Target, the MazG NTP pyrophosphohydrolase putative catalytic core domain-containing protein from Pseudomonadota: MNREQYLLVCLAEECAEVAQRVSKALRFGLDEIQPGQKLTNSQRITQELNDLAAVAEMLIADKSIDGLQRGAVDAKKAKVKAFMAYSVQCGTLTPESK

Starting antibody Fv (chains H: and L:, each numbered sequentially; unprefixed residues are the target's): VH: QVQLVQSGAEVKKPGASVKVSCKASGYTFTYYFIHWVRQAPGQGLEYMGWIYYEDGSTNYAQKFQGRVTMTRDTSISTVYMEVRRLRSDDTAVYYCATGYNGKSVWGQGTLVTVSS VL: DIVMTQSPSSLSASVGDRVTITCRASQNIGKRLHWYQHEPGKAPKLLIYAASKLGGGVTSRFSGSGSGTDFTLTISTLQPEDFATYYCLQLGNLPHTFGGGTKVDIK

The predicted pose of the binder on its target:
């Protein structure tokens, strides 16, 4: 396994950690602290995102992948909002009253 | 029972701007998408875009990018849609709309007439 | 942009007729399609959402079906209040786009 392959494995592992922590947050709550742990699920999600970003930055510095593109990020945010609008209309996402 | 009340009809000259308001009555918007749709005389419905009331984020159909601005004033439960550099083909009835869980609420429509 | 091809553009029908209106999307949009009824001088009214779900307060004479690219609105027994223009709206991709409309006239 060369350096690039090793870092790609690390990236995949960090993606899995983020997904696992999000699942725990949805099942048990963002404020939940699992028995034997010190961090909330919310804090752990941030920790795993930082770990993911660190590996991604190493790959970008090696030129194995491109850096983040602000335009693509903004386009995705717009698409997520459109999905939210659709979900509200369908009743699967509840708007909150103030 | 959200009701949407729009501002009154407007007559404008080419090159001017128009700002249409859409006010919710009954309670304050929260987490609602307000959509804007127009219909020119003798034409079908045309989707213009949306504003997300909570954070003010917007999305505009490409045809309207650069000419349309949607904003909100949370203190009076109102959203605004402004069209700049009006042309005669911007003559239309403009509607705001929202909805939740299979329900749809539309404003009464605002006729904007652009004539020289 | 996703093009919605709606047909027919107009039709004439009598009270009691079964009416079928179609929309075809230029791309797969799943079930992300709404149907609206529009009478001149009134705001549009949501009839069907998510291709097949009946809008709040809408009579069961209206039904919708389809997924992917081909969608159908059916009026089982046309009533005097159903003479209007009908539009589909796709929500599968941005920007959202309407079909060209189907005007239903009395025969």
């Amino acid at each position: 396994m060369n350096r690039e392959q090793y870092l790609l494995v690390c990236l995949a592992e960090e993606c899995a950690e983020v997904a696992q922590r999000v699942s725990k947050a949805l099942r048990f709550g963002l404020d939940e602290i699992q028995p034997g742990q010190k961090l909330t699920n919310s804090q752990r999600i941030t920790q795993e995102l930082n770990d993911l970003a660190a590996v991604a930055e190493m790959l970008i510095a090696d030129k194995s992948i491109d850096g983040l593109q602000r335009g693509a990020v903004d386009a995705k945010k717009a698409k997520v909002k459109a999905f939210m609008a659709y979900s509200v209309q369908c009743g699967t996402l509840t708007p909150e009253s103030k | 029972q959200v009701q949407l009340v729009q501002s009154g009809a407007e007559v404008k000259k080419p090159g001017a701007s128009v700002k249409v308001s859409c006010k919710a009555s009954g309670y304050t918007f929260t987490y609602y998408f307000i959509h804007w749709v127009r219909q020119a005389p003798g034409q079908g419905l045309e989707y213009m875009g949306w504003i997300y009331y909570e954070d003010g984020s917007t999305n505009y159909a490409q045809k309207f990018q650069g000419r349309v601005t949607m904003t909100r004033d949370t203190s009076i439960s109102t959203v605004y849609m402004e069209v700049r550099r009006l042309r005669s083909d911007d003559t239309a009835v403009y509607y705001c709309a929202t909805g939740y869980n299979g329900k749809s609420v539309w404003g009464q429509g605002t006729l904007v007439t652009v004539s020289s | 942009d996703i093009v919605m091809t709606q047909s027919p553009s107009s039709l004439s029908a009598s009270v009691g007729d079964r009416v079928t209106i179609t929309c075809r999307a230029s791309q797969n949009i799943g079930k992300r399609l709404h149907w609206y009824q529009h009478e001149p001088g009134k705001a549009p009214k949501l009839l069907i959402y998510a291709a097949s779900k009946l809008g709040g307060g809408v009579t069961s004479r209206f039904s919708g079906s389809g997924s992917g690219t081909d969608f159908t609105l059916t009026i089982s027994t046309l009533q005097p209040e159903d003479f209007a223009t009908y539009y589909c709206l796709q929500l599968g991709n941005l920007p959202h786009t309407f079909g060209g409309g189907t005007k239903v006239d009395i025969k």

All structures and binding effects here are computed, and none is measured.

## Candidate 1: H:G99Y and H:K103Q

In CDR-H3, H:G99 grazes V88 and Q89, and H:K103 makes a backbone hydrogen bond to Q89. Carrying H:G99Y and H:K103Q, the binder is predicted to attach far less firmly. No reliable pose emerges. A ring replacing glycine may crowd the loop, but either mutation could be responsible. The starting sequence remains the working design.

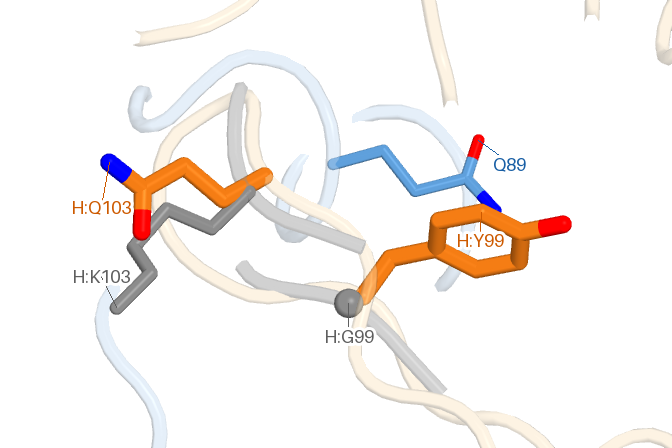
H:G99Y and H:K103Q near Q89, with old side chains gray, new ones orange and target residues blue. Only one of the repeated predictions is pictured each time, with dashes for its possible hydrogen bonds; only those that persist from model to model count as bonds in the text.

## Candidate 2: H:Y32H and H:S57T

H:Y32 in CDR-H1 rests against P95, and H:S57 in CDR-H2 hydrogen-bonds to K81. The pair's predicted effect is a probable wash. Both contacts survive, plausibly because histidine keeps a ring and threonine a hydroxyl. L:L91 gains Y86, while L:R32 loses F83 and L:L94 loses A78. Neither mutation is kept.

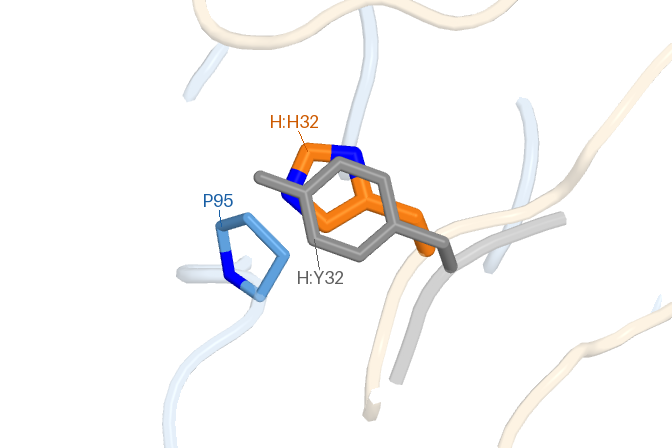
H:Y32H beside P95.

## Candidate 3: H:F33L and L:R32Y

H:F33 in CDR-H1 lies against K81, M84 and A85, and L:R32 in CDR-L1 against F83 and Y86. Together, the mutations make the modelled binder bind better.

H:L33 sits on A82 and A85, while L:Y32 keeps both aromatic partners. H:Y31 gains M84 and L93, and H:Y32 gains V88, as contacts with G91, Q89 and A82 lapse elsewhere. Leucine may fit the small alanines, and tyrosine the aromatic patch, though their contributions cannot be separated. Both enter the working design.

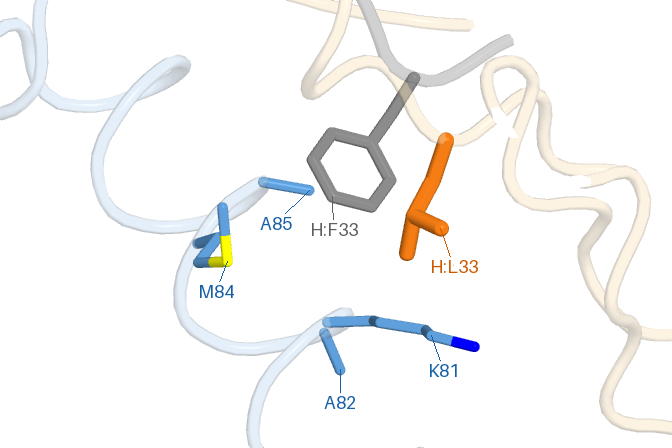
H:F33L among K81, A82, M84 and A85.

## Candidate 4: L:G92R

L:G92 in CDR-L3 only brushes F83. The model estimates that L:G92R boosts binding. Arginine packs against F83, although H:Y31 loses L93. Its long chain and flat, charged tip probably cover aromatic surface that glycine leaves bare. The mutation is carried forward.

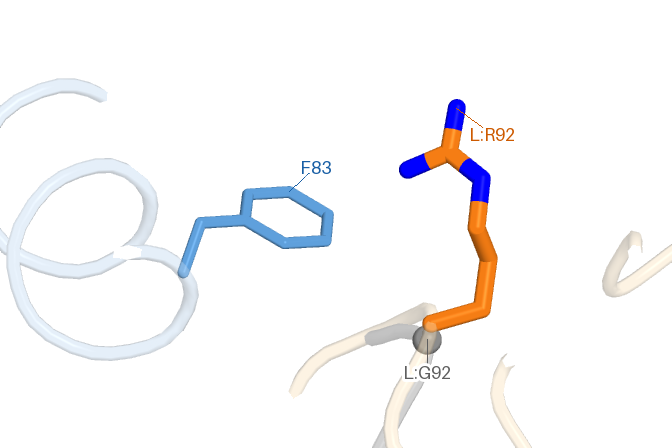
L:G92R next to F83.

## Candidate 5: H:L33D and H:N101Y

H:L33 covers A82 and A85, and H:N101 in CDR-H3 pairs its backbone with V88 and Q89. The expected consequence of both mutations is greatly weakened binding. The complex cannot be placed with confidence. Burying aspartate against alanines is probably costly, and tyrosine may disturb the backbone pairing. Both are dropped.

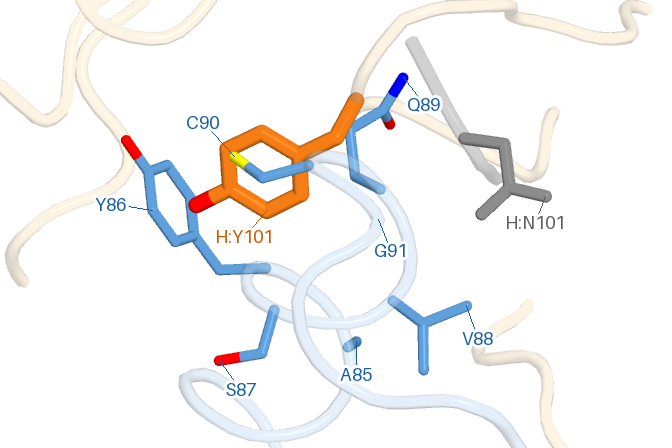
H:N101Y laid onto the earlier design's pose, near the target stretch from A85 to G91.

## Candidate 6: H:S57E

H:S57 hydrogen-bonds to K81. With glutamate here, the binder is expected to hold the target less firmly. H:E57 packs against K81 and forms a salt bridge, so the contacts alone do not explain the loss. H:D55 already pairs with that lysine in the starting design, and another nearby acid may bring more repulsion and desolvation cost than attraction. Serine stays.

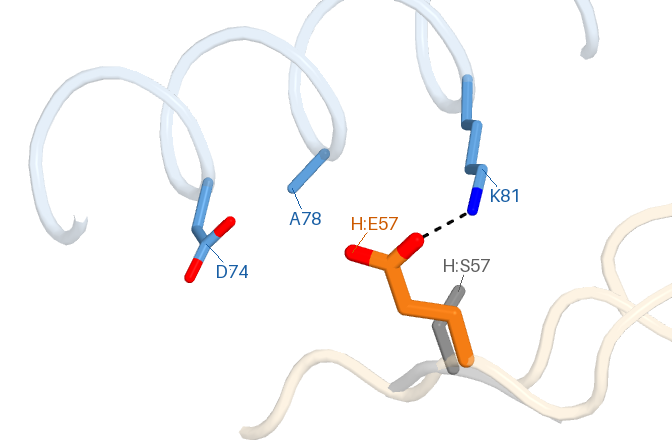
H:S57E with D74, A78 and K81.

## Candidate 7: H:S104R and L:Y32F

H:S104 in CDR-H3 lightly touches Q89, and L:Y32 leans on F83 and Y86. The forecast for the two mutations is a probable large impairment. No dependable pose is available to explain it. Arginine could crowd CDR-H3, or the tyrosine hydroxyl could matter. The working design is unchanged.

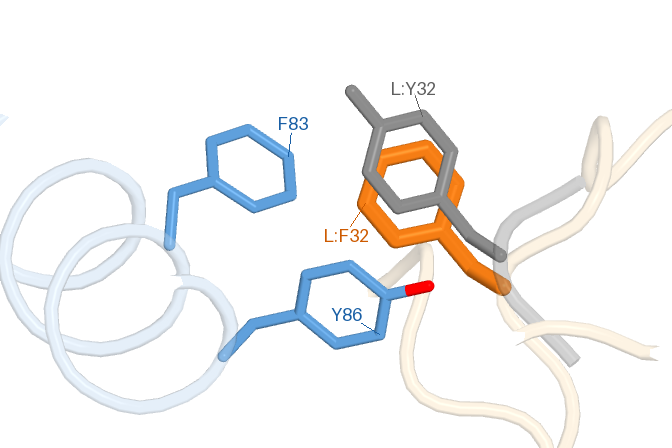
L:Y32F beside F83 and Y86.

## Candidate 8: H:S57Q

The starting point is again the hydrogen bond from H:S57 to K81. In the prediction, H:S57Q leaves the binder binding about as before. Glutamine keeps the bond and packs against A78 and K81, while H:W50 loses K81, so gain and loss may cancel. The mutation is not adopted here.

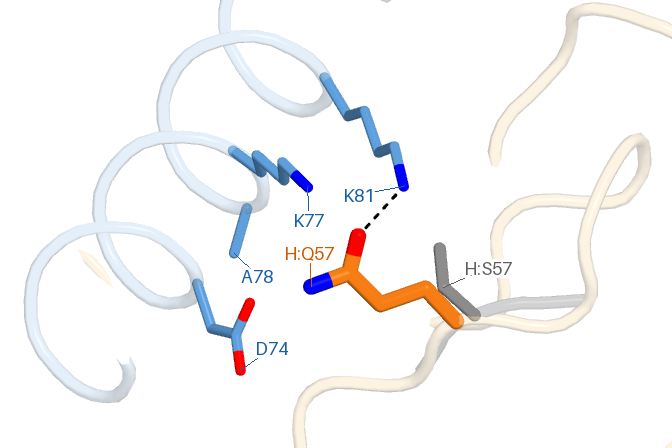
H:S57Q with D74, K77, A78 and K81.

## Candidate 9: H:N101Y and H:G102T

H:N101 makes backbone-to-backbone hydrogen bonds with V88 and Q89, and H:G102 does so with Q89. The model estimates that mutating both diminishes binding.

H:T102 keeps its bond and L:H34 gains one to Q89, but H:Y101 trades its backbone pairing for packing on G91. That pairing may be worth more than the new contacts, although neither mutation is tested alone. Both are set aside.

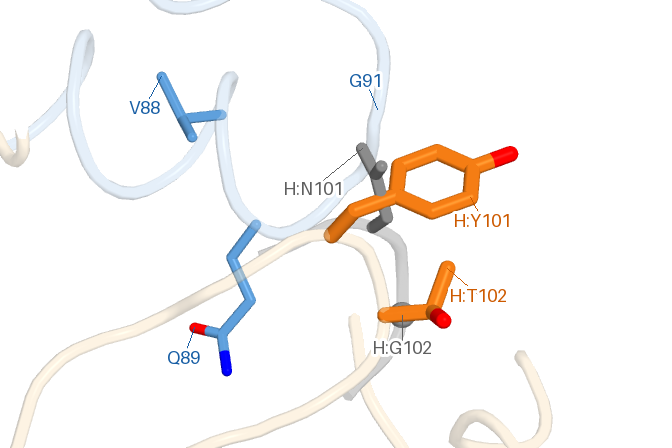
H:N101Y and H:G102T near V88, Q89 and G91.

## Candidate 10: H:W50L

H:W50 in CDR-H2 lies across A78 and K81. The computed consequence of H:W50L is severely weakened binding, with no credible pose. Leucine probably cannot replace the broad indole surface against the helix, and may also support the neighboring loops less well. Tryptophan stays.

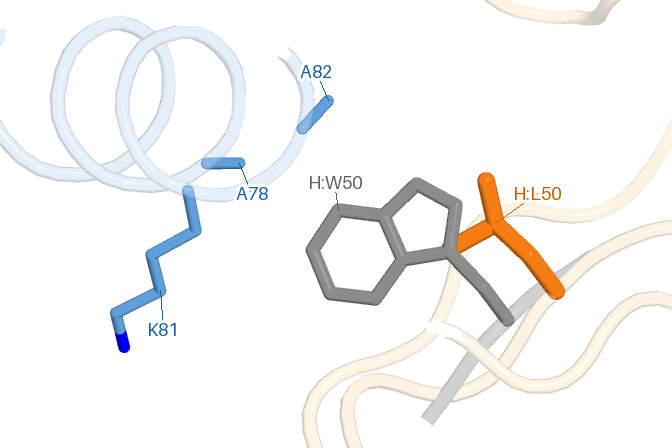
H:W50L near A78, K81 and A82.

## Candidate 11: H:Y31L and H:Y32W

In CDR-H1, H:Y31 contacts P95 and E96, and H:Y32 contacts V88 and P95. Carrying both mutations, the binder is predicted to attach about as firmly. H:L31 keeps only E96, while H:W32 retains both partners. This target loop seems tolerant of different bulky side chains. Neither mutation is retained.

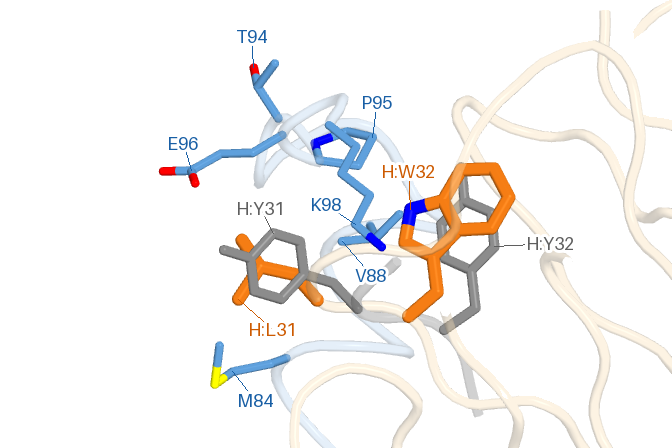
H:Y31L and H:Y32W with M84, V88, T94, P95, E96 and K98.

## Candidate 12: L:R92G and L:N93S

L:R92 packs against F83, while its CDR-L3 neighbor L:N93 has no consistent target contact. The pair is modelled as a probable impairment. Glycine hardly reaches F83, and serine makes no lasting contact. Lost cover on F83 is the likely cause, in agreement with candidate 4. The working design keeps both original residues.

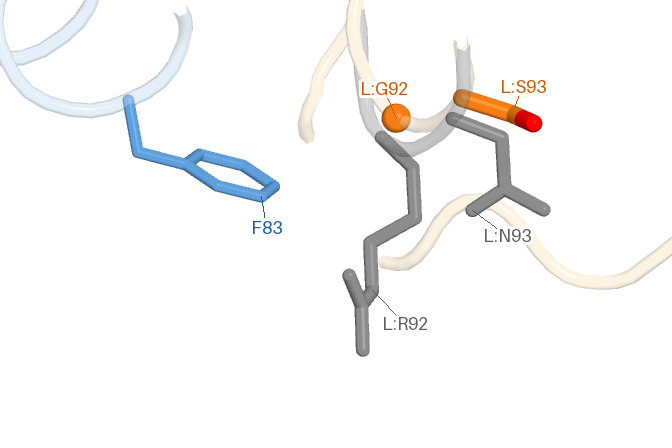
L:R92G and L:N93S near F83.

## Candidate 13: H:T30V

H:T30 in CDR-H1 skims P95, E96 and K98. With H:T30V, predicted binding is essentially no different. Valine has no steady contact, suggesting that this peripheral position contributes little. Threonine stays.

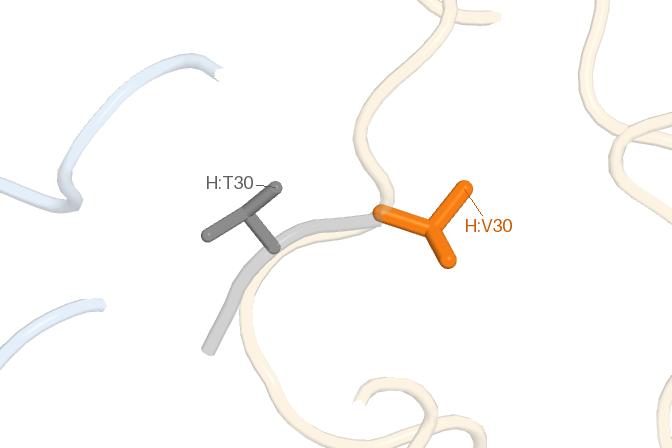
H:T30V, with the old binder laid onto the new pose and no target residue close enough to draw.

## Candidate 14: H:L33P

H:L33 rests on A82 and A85. The model estimates that H:L33P reduces binding. Proline keeps only A85, while H:Y52 gains hydrogen bonds to the backbone of K81 and A85. These apparently fail to offset the lost packing or proline's constraint on the backbone. Leucine stays.

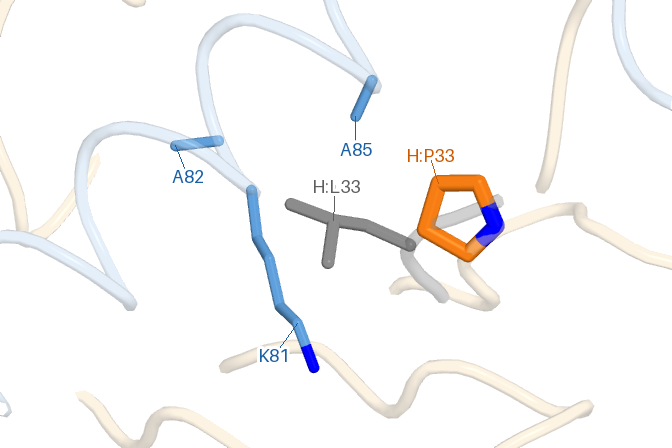
H:L33P with K81, A82 and A85.

## Candidate 15: H:Y53P and H:S57Q

In CDR-H2, H:Y53 has no stable target contact, and H:S57 hydrogen-bonds to K81. The predicted consequence of the pair is strengthened binding.

H:P53 also stays off the target. H:Q57 keeps the K81 bond, packs on A78 and K81, and adds a hydrogen bond to the D74 backbone. H:T28 and H:Y32 gain E96, while L:L91 loses Y86. Since H:S57Q alone is neutral on the same background, proline appears to matter, alone or with glutamine, perhaps by shaping the loop. Both are kept.

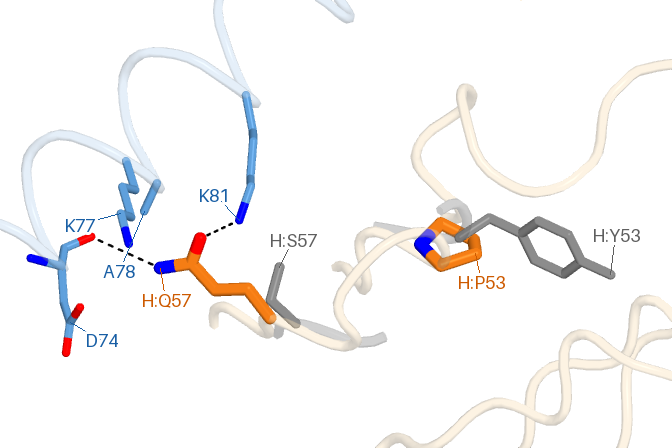
H:S57Q and H:Y53P with D74, K77, A78 and K81.

## The final design

The best design overall carries H:F33L, H:Y53P, H:S57Q, L:R32Y and L:G92R: VH: QVQLVQSGAEVKKPGASVKVSCKASGYTFTYYLIHWVRQAPGQGLEYMGWIYPEDGQTNYAQKFQGRVTMTRDTSISTVYMEVRRLRSDDTAVYYCATGYNGKSVWGQGTLVTVSS VL: DIVMTQSPSSLSASVGDRVTITCRASQNIGKYLHWYQHEPGKAPKLLIYAASKLGGGVTSRFSGSGSGTDFTLTISTLQPEDFATYYCLQLRNLPHTFGGGTKVDIK

It is predicted to bind far better than the starting design, with moderate confidence in the interface.

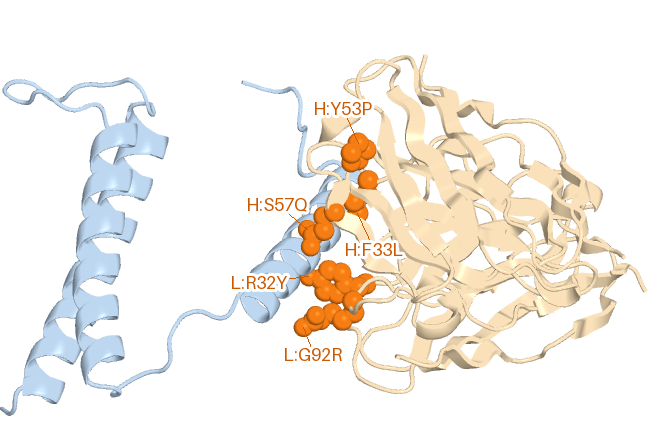
The whole final complex, with the target pale blue, the binder pale orange and side chains that differ from the start as orange spheres.

## What the target wants

Along the helix at A78 to A85, the predictions favor a broad aromatic at H:50 and a nonpolar side chain such as leucine at H:33. K81 takes a salt bridge from H:D55 and a neutral hydrogen-bonding partner at H:57, best as glutamine accompanied by H:P53. F83 and Y86 are well served by L:Y32, with L:R92 adding cover on F83. V88 and Q89 call for the backbone hydrogen bonds of H:N101 to H:K103, while H:30 to H:32, facing P95 and E96, allow more variety.

The predictions argue against leucine at H:50, proline at H:33, glutamate at H:57 and glycine at L:92. Larger side chains in CDR-H3, aspartate at H:33 and phenylalanine at L:32 also warrant caution, though each fares poorly only in paired mutations.